The surface this nanobody covers belongs to a Pseudomonas protein with a phospholipase/carboxylesterase/thioesterase domain. It combines hydrophobic side chains from β-strands with a stretch of helix and a proline-containing loop, along with a few charged residues.

Target sequence: MTQNIAFSELQHEPQSGLYYRRATNSEVPRARLLLLHGVGGNESNLAGLARFLPPALDLILLRAPLQIAPQGFAWFQVNFTSTGPVIQADQAEASRNRLLSFIQSQPQMPTVIAGFSQGGILSSSVALSAPNCVAGFGLLSGRILPELEPHIAPREALRSLSARYRQG

Starting nanobody: QVKLEESGGGLVQAGGSLRLSCAASGSTSSIDYMGWFRQAPGKEREFVADILLRDGSTYYADSVKGRFTIYRDNYKNTVYLQMNSLKPEDTAVYYCNAMILRTVRLYWGQGTQVTVSS

Modelled complex:
């Protein structure tokens, strides 16, 4: 009952291949929140938010799949080209699919995905491409990528998600 | 934007009662949780209670269970904190808090002082 939230040891989810830590709750969760760190971060970077969140959330801190330093990970890398920065689109797509697999591996409940920097970009990518898999997304820092546009679901499927997005 | 306005704080003797109110205005239809945190001098802000507006489920910090009750007014986007059997250690600034879960947006009021004298 302190202001600090306890998290599990690092765990591996075999369907997605992702590593994560889960907040310990004394209450039955009503919804799930997935938090995605930015480039060069790790699953612990956003742990400090837990003390300000409703205690009945199933809070999960995900580690990105691409190791770029001993304790630093990325969802995708960016290359500079003669026409400006370009993301590694195959890496971003692979990370999006891993996140969808992770969501599908968990017991069903309303799920929101949110992130910082490239984690925010990827959160929006998941939600806009698979609106039936999440109840919403949070952009702590990030933009909707132009590369996502071919994967945006039809307007009918996005109706409830777009209402929630506009409130943010 | 959501705007939160607290009221109802004050000075009360130990064993007494107060009721805090928090009125939400602005883009309130998407709020999922409303609740209360408190901050005593020299301490970090701590959770007190919240309510999931959709179904009325409530959650309390152990330190206030059985003494405090959170409830909502479905017509006014207002939540209340009934504080009974107040103790000097309940002395703090009480902050209303609201969360829009789907976008991970947190809103805070400016706080109302509760002082419990012995």
């Amino acid at each position: 009952m302190t202001q600090n939230i306890a998290f599990s040891e690092l765990q591996h989810e075999p369907q997605s291949g992702l590593y994560y830590r889960r907040a310990t709750n004394s209450e039955v969760p009503r919804a799930r929140l997935l938090l995605l760190h930015g480039v060069g971060g790790n699953e612990s970077n956003l742990a400090g938010l837990a003390r300000f969140l409703p205690p009945a959330l199933d809070l999960i801190l995900l580690r990105a799949p691409l190791q770029i330093a001993p304790q630093g990970f990325a969802w995708f890398q960016v290359n500079f080209t003669s026409t400006g920065p370009v993301i590694q689109a195959d890496q971003a797509e692979a990370s999006r699919n891993r996140l969808l697999s992770f969501i599908q591996s968990q017991p069903q409940m309303p799920t929101v995905i949110a992130g910082f920097s490239q984690g925010g970009i990827l959160s929006s990518s998941v939600a806009l491409s698979a609106p039936n898999c999440v109840a919403g997304f949070g952009l702590l820092s990030g933009r909707i990528l132009p590369e996502l546009e071919p994967h945006i679901a039809p307007r009918e499927a996005l109706r409830s998600l777009s209402a929630r997005y506009r409130q943010g | 934007q959501v705007k939160l306005e607290e009221s109802g704080g004050g000075l009360v003797q130990a064993g007494g009662s107060l009721r805090l109110s928090c009125a939400a205005s602005g883009s309130t239809s998407s709020i999922d949780y409303m609740g209360w945190f408190r901050q005593a001098p020299g301490k970090e802000r701590e959770f007190v209670a919240d309510i999931l507006l959709r179904d009325g489920s409530t959650y309390y910090a152990d330190s206030v269970k059985g003494r405090f009750t959170i409830y909502r007014d479905n017509y006014k986007n207002t939540v209340y904190l009934q504080m009974n059997s107040l103790k000097p250690e309940d002395t703090a600034v009480y902050y209303c808090n609201a969360m829009i879960l789907r976008t991970v947006r947190l809103y805070w009021g400016q706080g109302t002082q509760v002082t419990v004298s012995s």

Every structure and outcome here is computed, and none has been confirmed by experiment.

Should D32N/M99F be made, recognition of the target is predicted to improve. In the binder's CDR3, Met99 lies against target Leu53 and Pro54; phenylalanine keeps both and also reaches target Leu57, which binder Leu101 gives up. Position 32 in CDR1 has no lasting contact either way, so the broad ring on this hydrophobic patch is the likelier cause, though it is not tested alone. Both edits are carried forward.

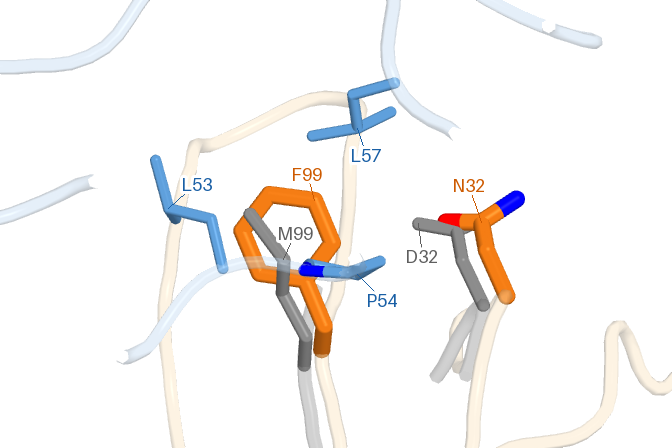
M99F and D32N with target Leu53, Pro54 and Leu57, showing old side chains in gray, new ones in orange and target residues in blue. Dashes in these pictures mark polar contacts in a single prediction; the text goes by what most predictions agree on, which may be fewer bonds.

Calculations indicate that Y33F/F99N strongly disfavors complex formation relative to the best design so far. Binder Tyr33 in CDR1, which rests on target Pro54 and Leu57, loses its hydroxyl, while the ring at 99 becomes a small polar amide. No reliable pose emerges, plausibly because asparagine is a poor partner for leucine and proline. Neither edit is kept.

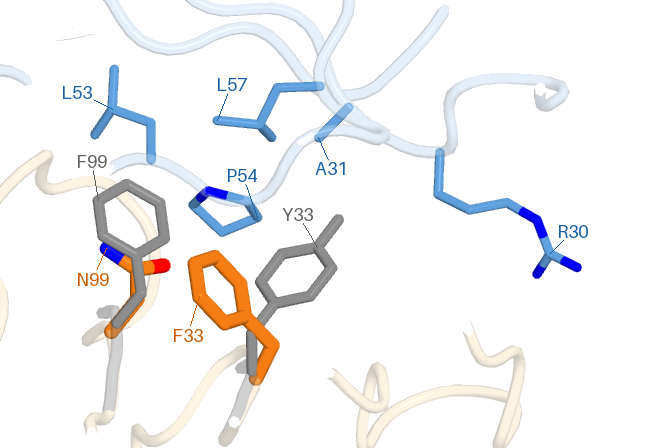
Y33F/F99N laid onto the earlier pose, near target Leu53, Pro54 and Leu57.

For D55P/L101P, the predicted effect on binding is very unfavorable, and the pair is dropped. Beforehand, binder Asp55 in CDR2 forms a salt bridge with target Arg30, and binder Leu101 in CDR3 sits on target Ala31 and Val112. The variant cannot be placed with confidence. Proline cannot supply the charge, and its restricted backbone may distort either loop.

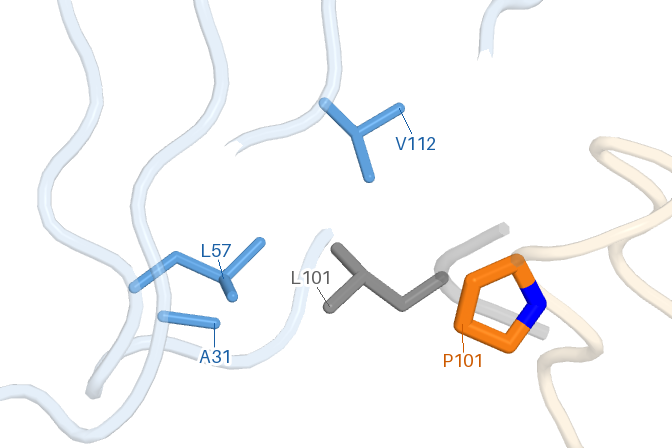
L101P laid onto the earlier pose, with target Ala31, Leu57 and Val112.

Introduce F99T/L101I and what you get is a steep decline in predicted binding, with no dependable pose. Threonine is probably too short to span target Leu53, Pro54 and Leu57 as the ring does, and isoleucine presents a different shape to target Ala31 and Val112. The binder keeps Phe99 and Leu101.

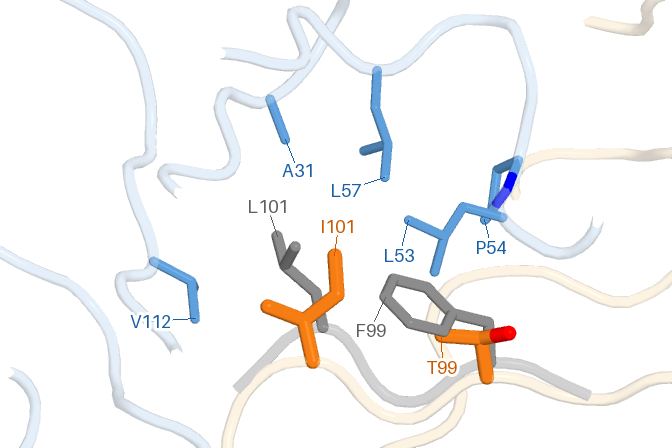
F99T/L101I laid onto the earlier pose, with target Ala31, Leu53, Pro54, Leu57 and Val112.

With D55E/R102K, modelled binding holds steady. Both edits conserve charge, and binder Glu55 still pairs with target Arg30. In CDR3, Lys102 retains the backbone-to-backbone hydrogen bond with target Phe137, which needs no particular side chain. An added hydrogen bond to the backbone of target Ser160 brings no evident gain, so the edits are not adopted.

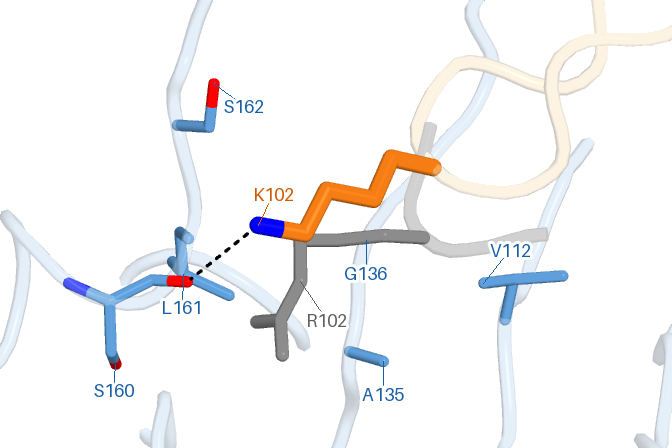
R102K near target Ala135, Gly136 and Ser160.

Set D50T/R54S against the best design so far, and expected binding is stronger. Both positions lie in CDR2. Binder Asp50 only grazes target Pro54 and Pro55, threonine grazes just Pro55, and binder position 54 makes no steady contact before or after. The pose shifts, and the contacts do not explain the gain. Both edits are carried forward.

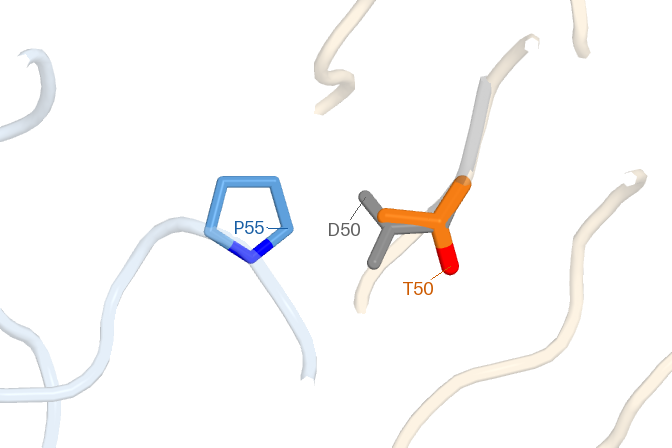
D50T beside target Pro55, with the old binder laid onto the new pose.

Should L101I/Y107H be made, recognition is predicted to deteriorate. The binder moves, and its residue 101 exchanges contact with target Val112 for Ala31, while position 107 in CDR3 has no stable contact in either form. Isoleucine branches closer to the backbone than leucine and may fit these strands less well. Both edits are left behind.

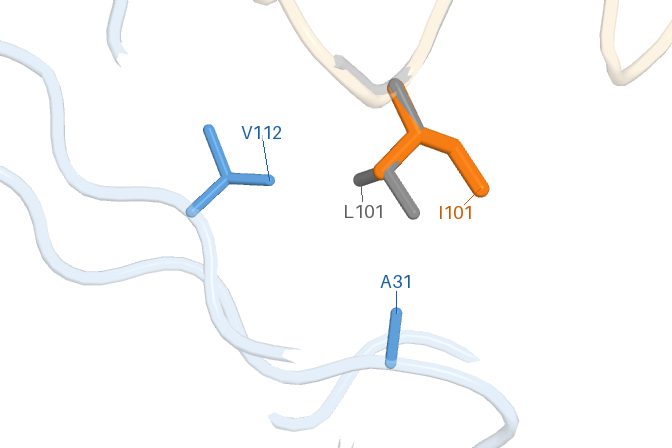
L101I with target Ala31 and Val112, the old binder laid onto the new pose.

By calculation, F99M/V104P heavily disfavors the complex, leaves no trustworthy pose and is discarded. Binder Val104 in CDR3 had been nestled against the target's strand residues Leu33 and Ala114. Since methionine at 99 supports an interface in the starting design, suspicion falls mainly on the proline, though losing the ring may contribute.

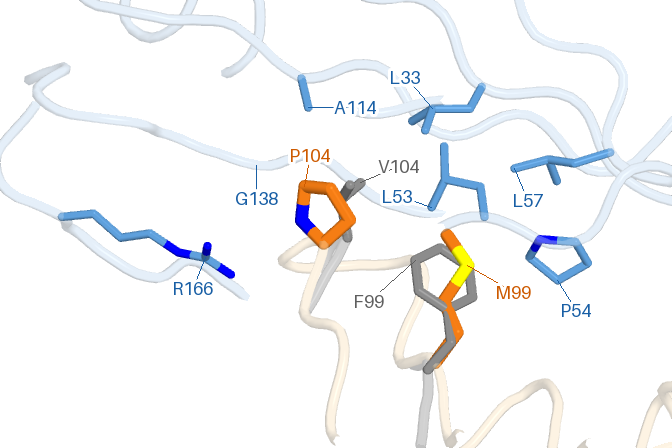
V104P and F99M with target Leu33, Leu53, Pro54, Leu57 and Ala114.

When T50D/L52F is evaluated for binding, the computed call is unfavorable. In CDR2, Phe52 presses on target Arg30, which leucine only brushes, and Asp50 again skims target Pro54 and Pro55. Binder Val104 also gains target Val112. These added contacts do not account for the decline, a reminder that more contact need not mean a better design. Neither edit stays.

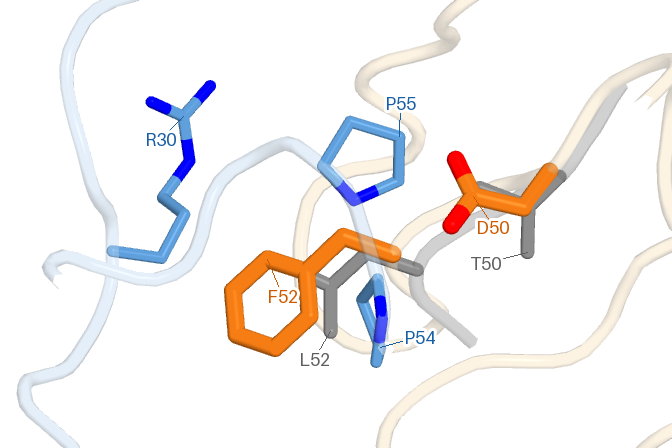
T50D/L52F with target Arg30, Pro54 and Pro55.

Introduce L52M/Y59R and predicted binding falls sharply. Binder Tyr59 in CDR2 lies across target Glu27, Pro55 and Ala56. In a shifted pose, arginine loses Ala56 but adds a salt bridge to Glu27 and a hydrogen bond to target Ser26, while binder Met52 leans on target Arg30. These attractive-looking contacts leave the loss unexplained, and the pair is set aside.

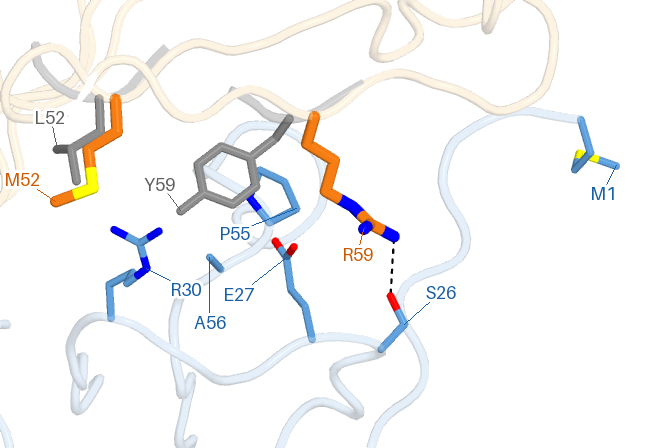
Y59R and L52M with target Ser26, Glu27, Arg30, Pro55 and Ala56.

With F99Y/R102H, modelled binding deteriorates greatly and no convincing pose remains. Tyrosine brings a hydroxyl to the patch of target Leu53, Pro54 and Leu57, where burying it could be costly. Histidine might ease the repulsion between binder Arg102 and target Arg166, but might also disturb the backbone bond to target Phe137. Neither is retained.

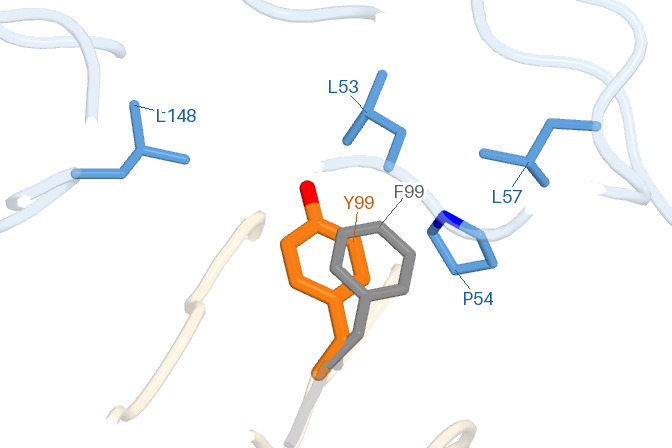
F99Y laid onto the earlier pose, with target Leu53, Pro54, Leu57 and Leu148.

Compared with the best design so far, R102L/R105D is predicted to be equivalent. Binder Leu102 keeps the backbone bond to target Phe137 and touches target Ala135, while CDR3 position 105, previously unengaged, forms a salt bridge with target Arg164 as the pose shifts. Such a bridge may barely repay the cost of shedding water. The edits are not taken up.

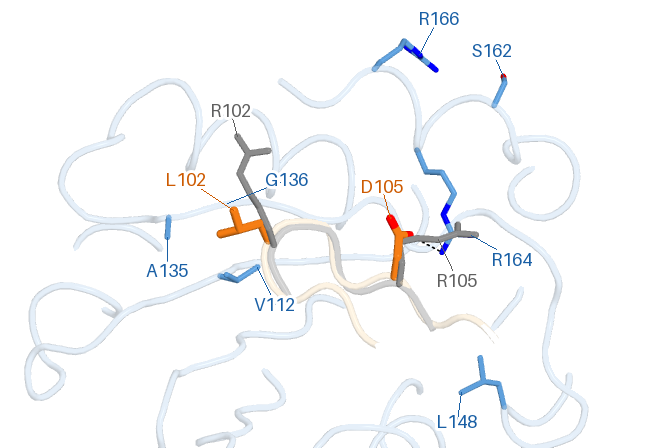
R102L/R105D with target Ala135, Arg164 and Arg166.

Should Y33F/L101G be made, recognition is expected to deteriorate severely. Binder Tyr33 had been touching target Pro54, and binder Leu101 target Val112; the variant has no reliable placement. Glycine removes a hydrophobic side chain and loosens CDR3, a plausible cause, although the lost hydroxyl at 33 cannot be excluded. Both edits are dropped.

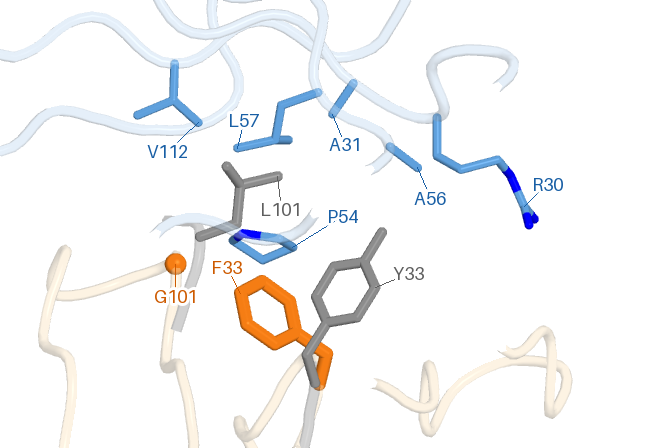
Y33F/L101G laid onto the earlier pose, with target Ala31, Pro54, Leu57 and Val112.

Calculations indicate that Y33W/T50D favors complex formation. Where binder Tyr33 meets only target Pro54, tryptophan spreads over Arg30, Pro54, Ala56 and Leu57. As the pose adjusts, binder Phe37 gains target Arg51 and binder Val104 gains target Val112, while binder Tyr59 releases target Ala56. Binder Asp50 remains marginal, so the larger ring is the likelier source of the gain. Both edits are carried forward.

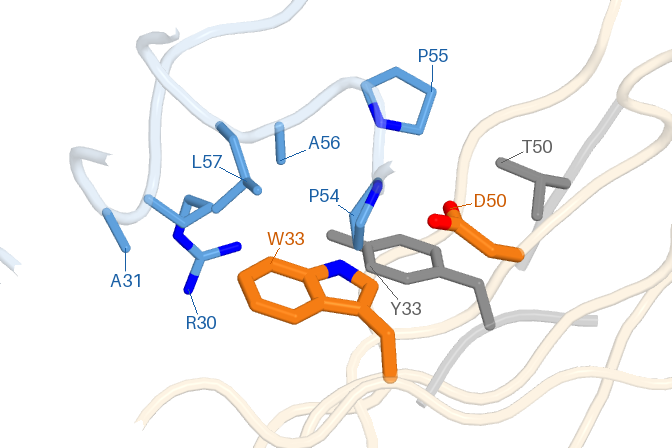
Y33W/T50D with target Arg30, Pro54, Pro55, Ala56 and Leu57.

For W33L/L52Y, the computed verdict on binding is strongly unfavorable. Binder Leu33 reaches only target Pro54, although binder Tyr52 adds target Ala56 to the existing Arg30 contact. The pose changes, and framework residues Phe37 and Arg45 both let go of target Arg51. Leucine seems too small to stand in for tryptophan, and the pair is rejected.

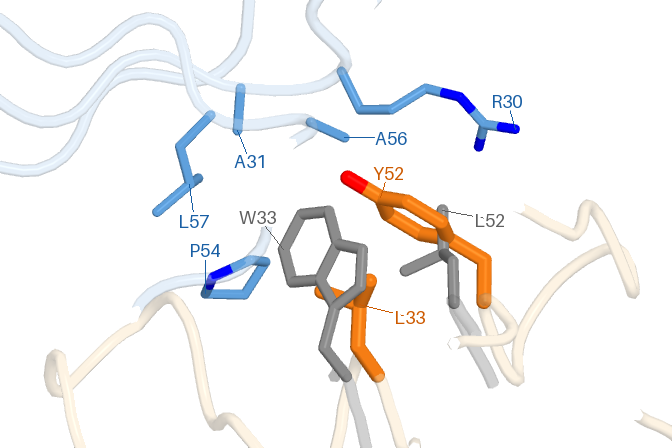
W33L/L52Y with target Arg30, Pro54, Ala56 and Leu57.

Introduce W33Y/R105A and the result is a large drop in predicted binding. The pose moves, and binder residue 33 again covers target Pro54 alone. Alanine at 105 gives up only a glancing contact with target Ile144, which points to the missing tryptophan as the main cost. The best design so far stands.

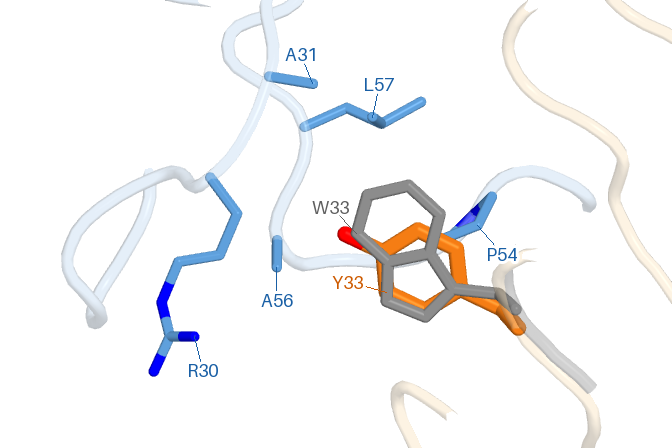
W33Y with target Arg30, Pro54, Ala56 and Leu57.

With D55Y/Y59S, modelled binding stays about level. Binder Tyr55 rests against target Arg30 in place of the salt bridge. Binder Ser59 keeps target Pro55 and hydrogen-bonds to target Glu27 instead of Ser26. The shifted pose separates binder Phe37 from target Arg51 and breaks the bond from binder Ser57 to target Arg30. Gains and losses may cancel, and neither edit is kept.

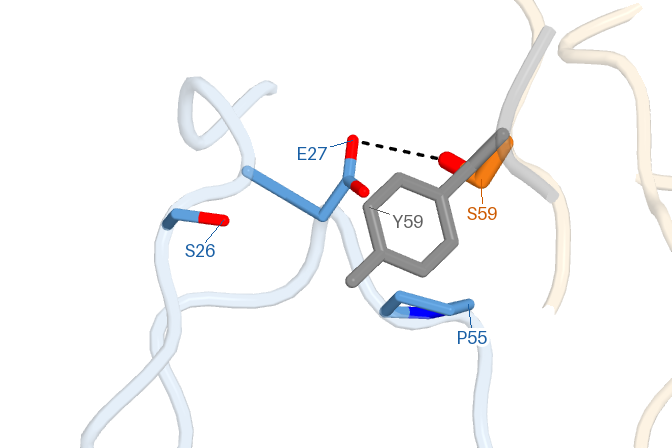
Y59S with target Ser26, Glu27 and Pro55.

Set D55F/L101I against the best design so far, and predicted binding is weaker. Binder Phe55 trades the salt bridge for packing on target Arg30, and binder Ile101 holds target Val112 but loses Ala31. In the altered pose, binder Arg45 loses target Arg51 and binder Val104 loses target Val112. Because the previous design tolerates a ring at 55, isoleucine is the likelier culprit. The edits are discarded.

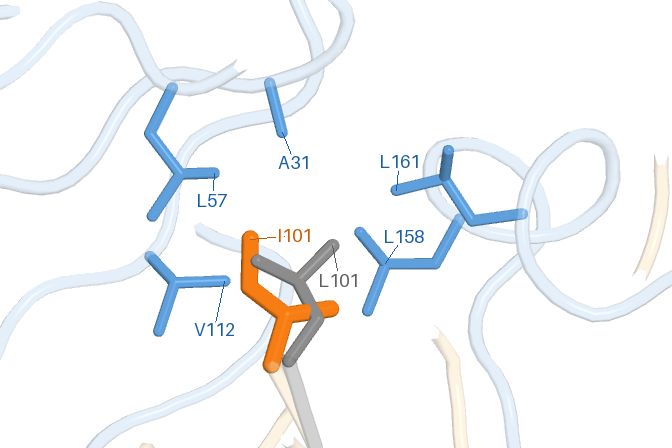
L101I with target Ala31, Leu57 and Val112, the old binder laid onto the new pose.

The best design overall carries D32N/Y33W/R54S/M99F, with position 50 back at its original aspartate. It is predicted to bind far better than the start, through a confidently modelled interface.

Final sequence: QVKLEESGGGLVQAGGSLRLSCAASGSTSSINWMGWFRQAPGKEREFVADILLSDGSTYYADSVKGRFTIYRDNYKNTVYLQMNSLKPEDTAVYYCNAFILRTVRLYWGQGTQVTVSS

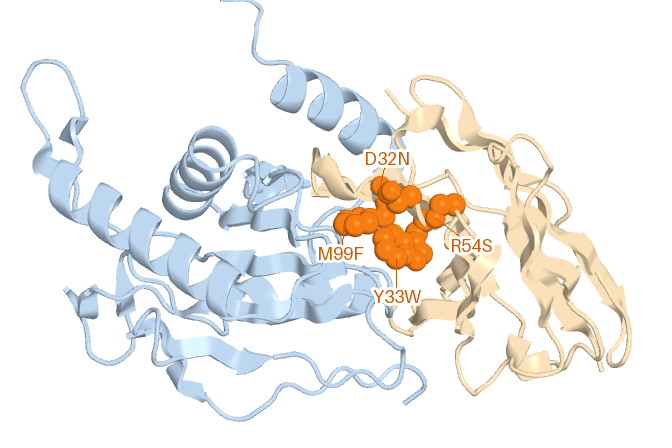
The final complex, with the target pale blue, the binder pale orange and side chains that differ from the start as orange spheres.

The predictions favor a binder that covers the target's Leu53 to Leu57 loop with large aromatic side chains: tryptophan at 33 and phenylalanine at 99. In CDR3 they favor Leu101 and Val104 against the target's hydrophobic strands, with a backbone hydrogen bond from position 102 to target Phe137 that arginine, lysine or leucine can supply. The binder's framework contributes too, though no edit tests it: Phe37 and Trp108 meet target Phe52, Phe47 meets target Pro55, and Glu44 pairs with target Arg51. Binder position 55 appears more forgiving, meeting target Arg30 with either an acid or a ring.

With the caution that every edit comes paired with another, the predictions argue against smaller residues at binder position 33, polar ones at 99, isoleucine or glycine at 101, and proline at 101 or 104. No design that replaces binder Leu52 fares well, and those given a new salt bridge at 59 or 105 show no predicted gain.